# Fitting a minibinder to the gamma subunit of toluene-4-monooxygenase

A phenylalanine sits in a loop of our target, the gamma subunit of the toluene-4-monooxygenase hydroxylase from Ectopseudomonas mendocina. Our starting design, a 94-residue minibinder, gathers its helices around this ring.

Target sequence: SAFPVHAAFEKDFLVQLVVVDLNDSMDQVAEKVAYHCVNRRVAPREGVMRVRKHRSTELFPRDMTIAESGLNPTEVIDVVFEE

Starting binder: SSRKEAEKLIKKLVKEAGKIISKKFSKEEAKEIEEAFEILLIVIALYPGNLEDLKELYENFKDFLERGPKEEIKENIKEIKEKAKEFLDFILNQ

Computed backbone of the complex, before any changes:
Amino acid sequence: SAFPVHAAFEKDFLVQLVVVDLNDSMDQVAEKVAYHCVNRRVAPREGVMRVRKHRSTELFPRDMTIAESGLNPTEVIDVVFEE
Amino acid sequence: SSRKEAEKLIKKLVKEAGKIISKKFSKEEAKEIEEAFEILLIVIALYPGNLEDLKELYENFKDFLERGPKEEIKENIKEIKEKAKEFLDFILNQ
């Protein structure tokens, strides 16, 4: 099922509406968001990407699905690189 | 107030970006790029960020301007401005 989110990718300056799926894991969400940002406004880098509610101190587990997350459609999420 | 501080910082950052933009782009091109950047800063100021978020946005935009070929930047600016306005509208209509 289509699920829209506003995504803020690390080192990007543009918040974008990205359509993901209720059954996507957070890893899959991060990859879909990165597709719109990397090699466009953001240089590629290596590392594990994580997803959180916008400005949250807590990261969603990587294998958690959108359906399990409690996110609402159109909510703002961050995609950040784990150190 | 923090709003006045944000407004002052936005004006400063647009001015600083203008110095970088003017080195690479014509006056007409620079105007559109500066307008897009100002919208991006306003979005961050309204969808609550702090002053550090504004500075971080400037550094990321500066990296974008310095990294890409001139023609790609010009083509991307129209989309960037459109999408920034879309998110601004979303924030204002919540």

The structures here are computed, so every effect on binding is a prediction rather than a measurement. Each mutant is compared with its parent, the best design so far.

## 1. Y47L, N60E, R67Q and I80V

Binder Y47 touches target H54 and V76, N60 and R67 hydrogen-bond to the backbones of K11 and R41 respectively, and I80 meets F13 and R41. Are Y47L, N60E, R67Q and I80V together deleterious?

No, they are predicted to be neutral, and the parent stays. Both bonds disappear, but binder P48 gains a backbone bond to target H54, perhaps compensating.

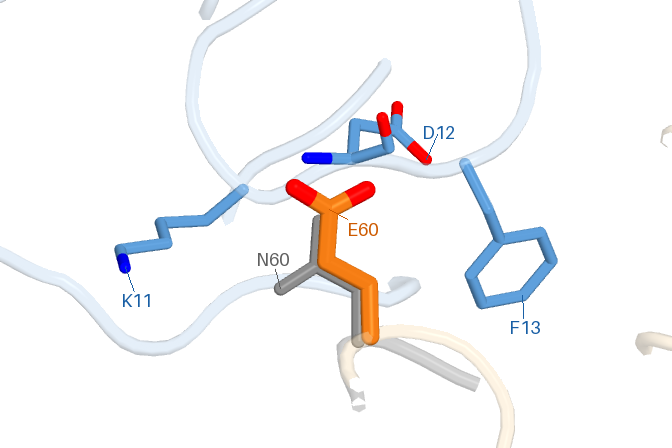
N60E beside target K11, D12 and F13, with the old side chain gray, the new orange and target residues blue. The close-ups each come from a single predicted structure, whose polar contacts are dashed; the discussion ignores those that don't recur across predictions.

## 2. R67Y

From a binder loop, R67 bonds to the backbone of target R41. Should we expect R67Y to leave binding intact, or change it?

The prediction is a change for the worse. Tyrosine finds no lasting contact; either the lost bond or an awkward ring could be responsible.

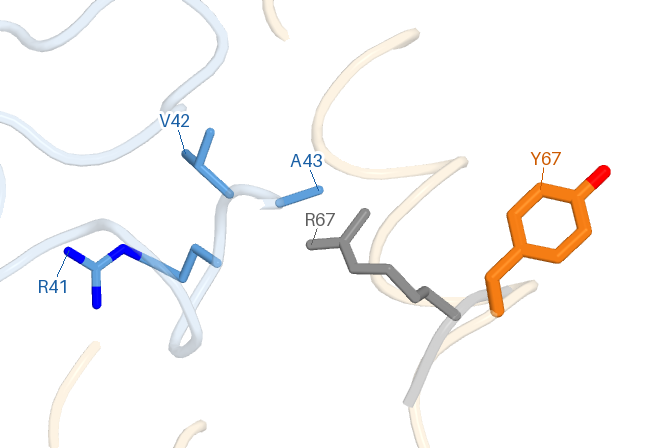
R67Y beside target R41, V42 and A43.

## 3. F87M

F87, on binder helix 4, rests against target H6, V15 and V76. Is F87M enhancing, neutral or detrimental?

Detrimental, as modelled. Methionine keeps only H6, and contacts shift along helix 2, where L40 leaves target F13 and L14. A flexible chain may hold this patch less well.

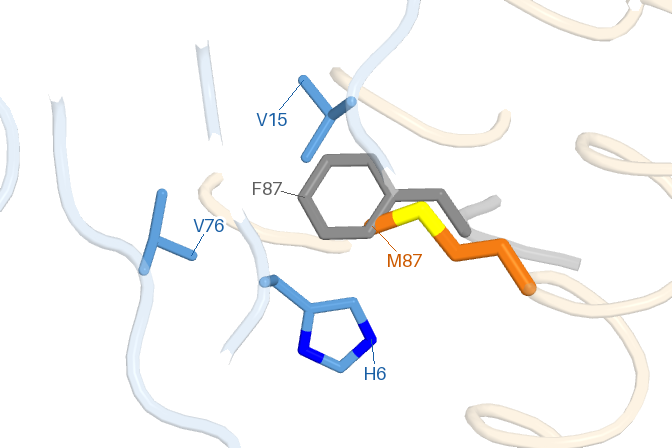
F87M with target H6, V15 and V76.

## 4. R67W, K83L, F87L and F90H

Alongside the contacts of R67 and F87, binder K83 touches target L14 and bonds to Q16, while F90 meets H6 and T74. What would you expect from R67W, K83L, F87L and F90H together?

Expect much weaker binding. The binder can no longer be placed reliably on the target, and we cannot blame any single substitution.

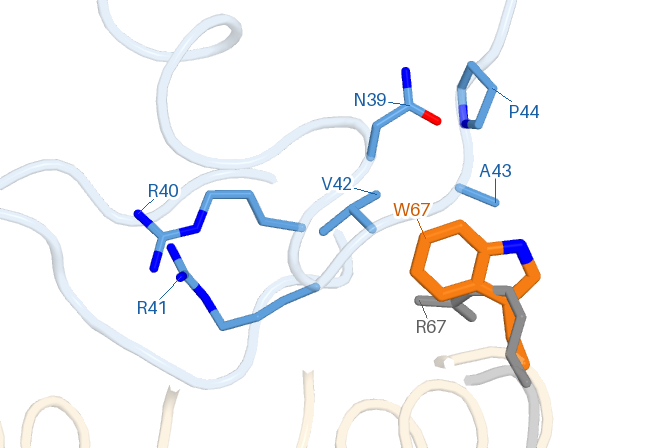
R67W beside target residues N39 through P44.

## 5. F87T

Our parent is still the starting design, with F87 against target H6, V15 and V76. Is F87T deleterious?

No, it is predicted to be advantageous, and we carry it forward. Threonine trades the ring's packing for a hydrogen bond to the V15 backbone. Neither phenylalanine nor methionine offers a hydroxyl, which may explain the preference.

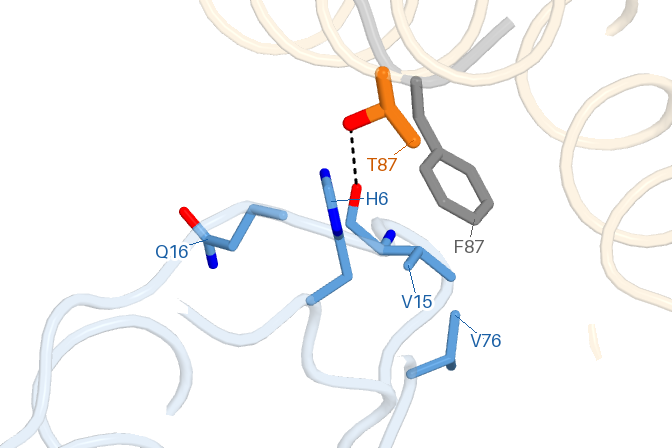
F87T with target H6, V15, Q16 and V76.

## 6. L57K

L57, on binder helix 3, leans on target F13. Will L57K leave binding intact, or change it?

Predicted binding stays intact, and the parent keeps leucine. Lysine still touches F13 and bonds to the D12 backbone, but binder N60 loses its bond to K11, possibly cancelling the gain.

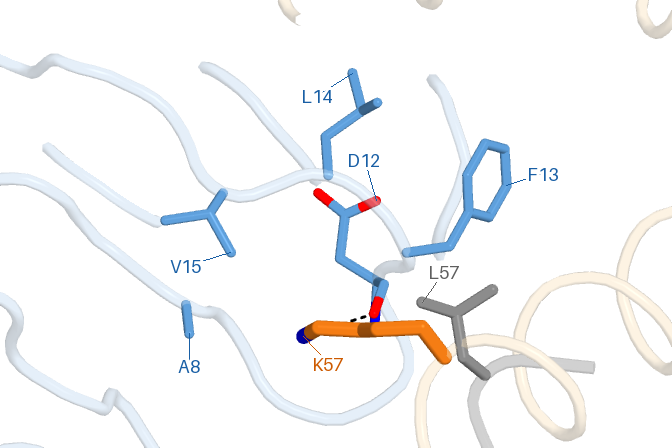
L57K with target A8 and D12 through V15.

## 7. L40A, I44T, Y47A and L57K

On binder helix 2, L40 touches target F13 and L14, I44 grazes V15, and Y47 meets H6, V15 and V76, with a backbone bond to H54. Binder L57 contacts F13. How would you classify L40A, I44T, Y47A and L57K together?

Slightly enhancing, by prediction, and this mutant becomes the parent. The smaller helix 2 residues only brush the target, while K57 bonds to the D12 backbone. Binder E79 gains a salt bridge to R40, and T87 moves its bond from V15 to the L17 backbone. The binder may be settling differently, though no substitution can take the credit alone.

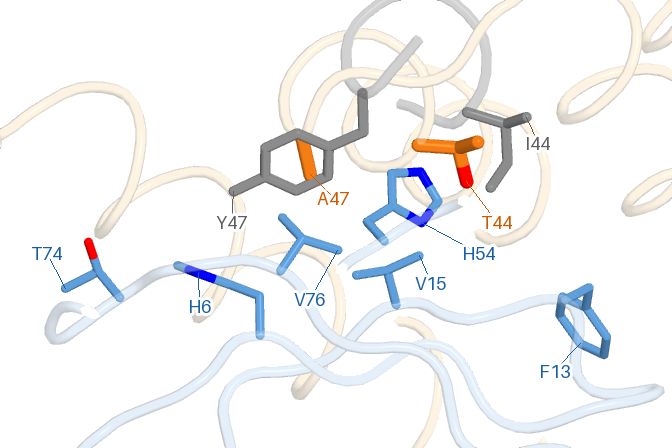
Y47A and I44T with target H6, F13, V15, H54, T74 and V76.

## 8. I80A

I80, on binder helix 4, presses against target F13 and R41. What would you expect from I80A?

Expect stronger binding, probably; alanine joins the parent. It keeps F13 and releases R41, while binder A40 now reaches F13 and D53 engages H54 and R55. Less bulk plausibly lets the other helices sit closer.

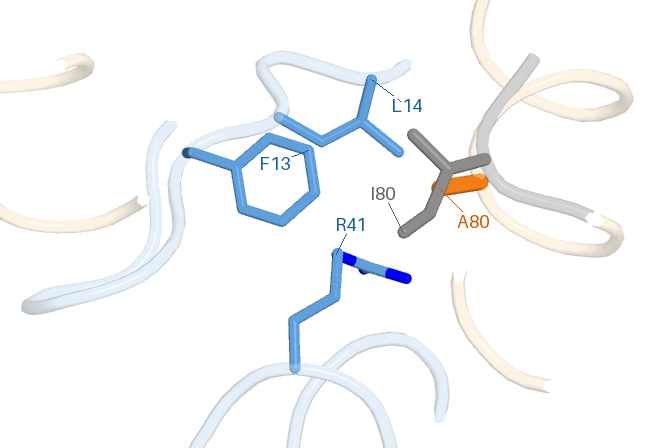
I80A with target F13, L14 and R41.

## 9. F64Q

F64, on binder helix 3, also lies against target F13 and R41. Is F64Q deleterious?

Probably yes, though the prediction is uncertain, and we keep phenylalanine. Glutamine touches the same residues, but a polar amide may be a poorer partner for F13's ring and the flat face of arginine.

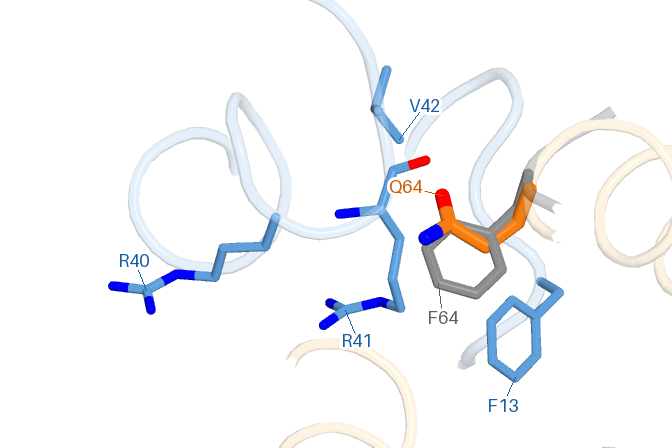
F64Q with target F13, R40, R41 and V42.

## 10. P48T

P48, on binder helix 2, only skims target H54 and V76. Should P48T leave binding intact, or change it?

It changes predicted binding for the better and enters the parent. Threonine makes fuller contact with both residues. Its branched side chain may fit better, or removing proline may relax the helix.

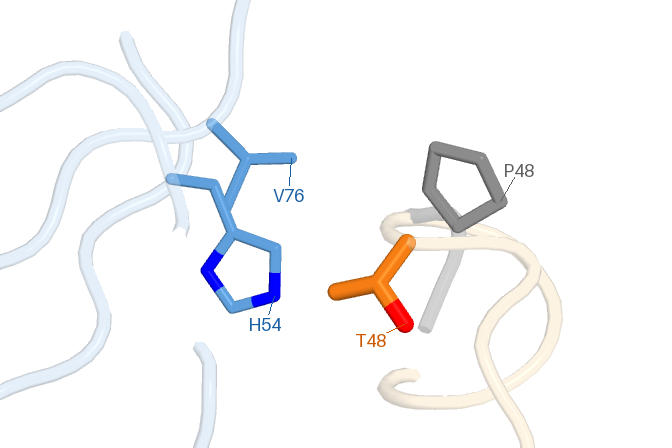
P48T with target H54 and V76.

## 11. E56W

E56, on binder helix 3, forms a salt bridge with target R55. Is E56W enhancing, neutral or detrimental?

The computed effect is neutral, so glutamate stays. Tryptophan hardly reaches R55, although binder N50 now touches it. This salt bridge seems dispensable, perhaps because binder D53 also lies near R55.

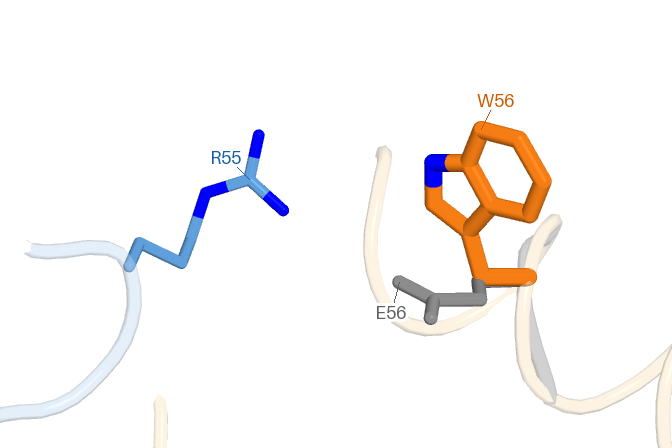
E56W beside target R55.

## 12. A80K

Binder A80 sits against target F13. What would you expect from A80K?

Expect far weaker binding, so we keep alanine. Lysine leaves F13 and lies against target R40 and R41, bringing positive charges together. Repulsion is the likely cause, and added bulk may contribute.

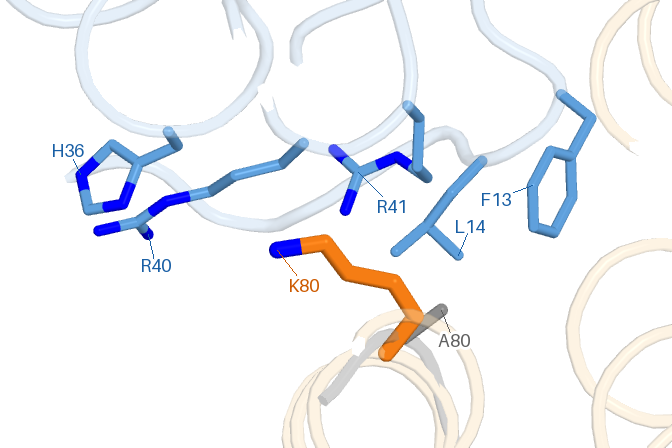
A80K with target F13, L14, H36, R40 and R41.

## 13. N60H

N60, on binder helix 3, now touches target K11, D12 and F13 and bonds to the D12 backbone. Is N60H deleterious?

No, it is modelled as neutral, and the parent stands. Histidine reproduces both the packing and the bond, suggesting that either polar side chain can serve.

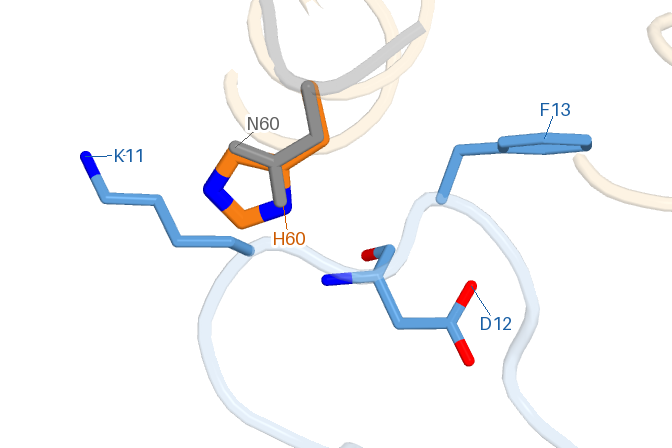
N60H with target K11, D12 and F13.

## 14. K57L

Binder K57 lies along target F13 and bonds to the D12 backbone. Should we expect K57L to leave binding intact, or change it?

Predicted binding changes slightly for the worse, so lysine stays. Leucine retains F13 but loses the bond, while binder A40 and V43 release F13 and V15 respectively. Since L57K was neutral in an earlier parent, lysine's small advantage seems to depend on its surroundings.

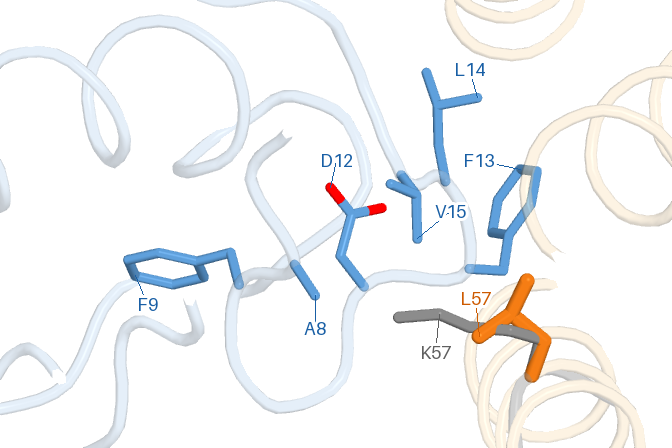
K57L with target A8, F9 and D12 through V15.

## 15. R67I

Binder R67 bonds to the backbone of target R41 and now also touches A43. Is R67I enhancing, neutral or detrimental?

Neutral, by prediction, and the parent is unchanged. Isoleucine makes no persistent contact, yet neither did tyrosine, which fared worse in the starting design. The contacts do not explain that difference.

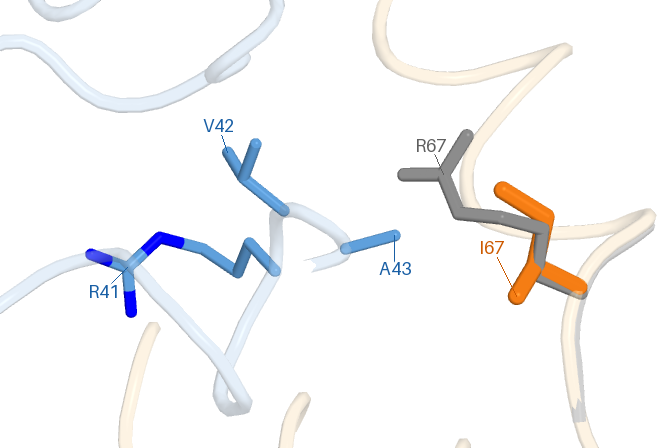
R67I beside target R41, V42 and A43.

## What does this target want?

The best design is mutant 10, carrying L40A, I44T, Y47A, P48T, L57K, I80A and F87T. It is predicted to bind far better than the start, with a confidently modelled interface.

Final binder: SSRKEAEKLIKKLVKEAGKIISKKFSKEEAKEIEEAFEIALIVTALATGNLEDLKEKYENFKDFLERGPKEEIKENIKEAKEKAKETLDFILNQ

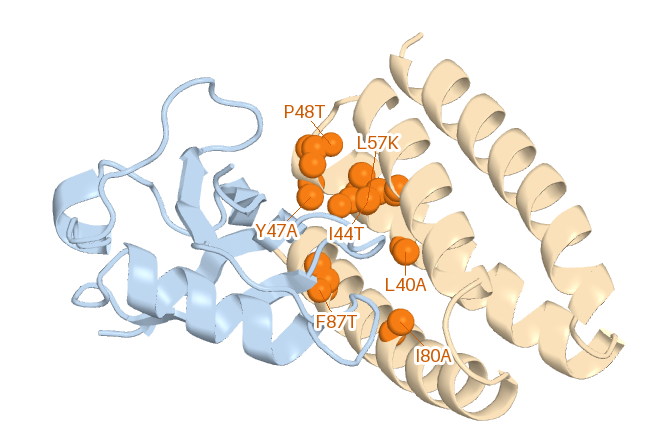
The final complex, with the target pale blue, the binder pale orange and side chains that differ from the start as orange spheres.

The predictions favor a largely nonpolar enclosure for target F13, formed by binder A40, K57, N60, F61, F64 and A80. Position 80 does best small and uncharged, and 64 probably prefers its aromatic ring. Asparagine or histidine at 60 can bond to the target loop's backbone, as can lysine at 57, for at most a slight gain.

Along the target's strands, the predictions favor threonine at binder 87 for a backbone hydrogen bond, with F90 and I91 covering target H6. They also favor threonine at 48, against target H54 and V76. Smaller residues at binder 40, 44 and 47 are supported only as a group with K57, while the polar contacts of E56 and R67 appear optional.

They argue against methionine at 87, tyrosine at 67, and the combination of R67W, K83L, F87L and F90H. Among single substitutions, the clearest thing to avoid is a long, positive side chain at 80, beside the target's R40 and R41.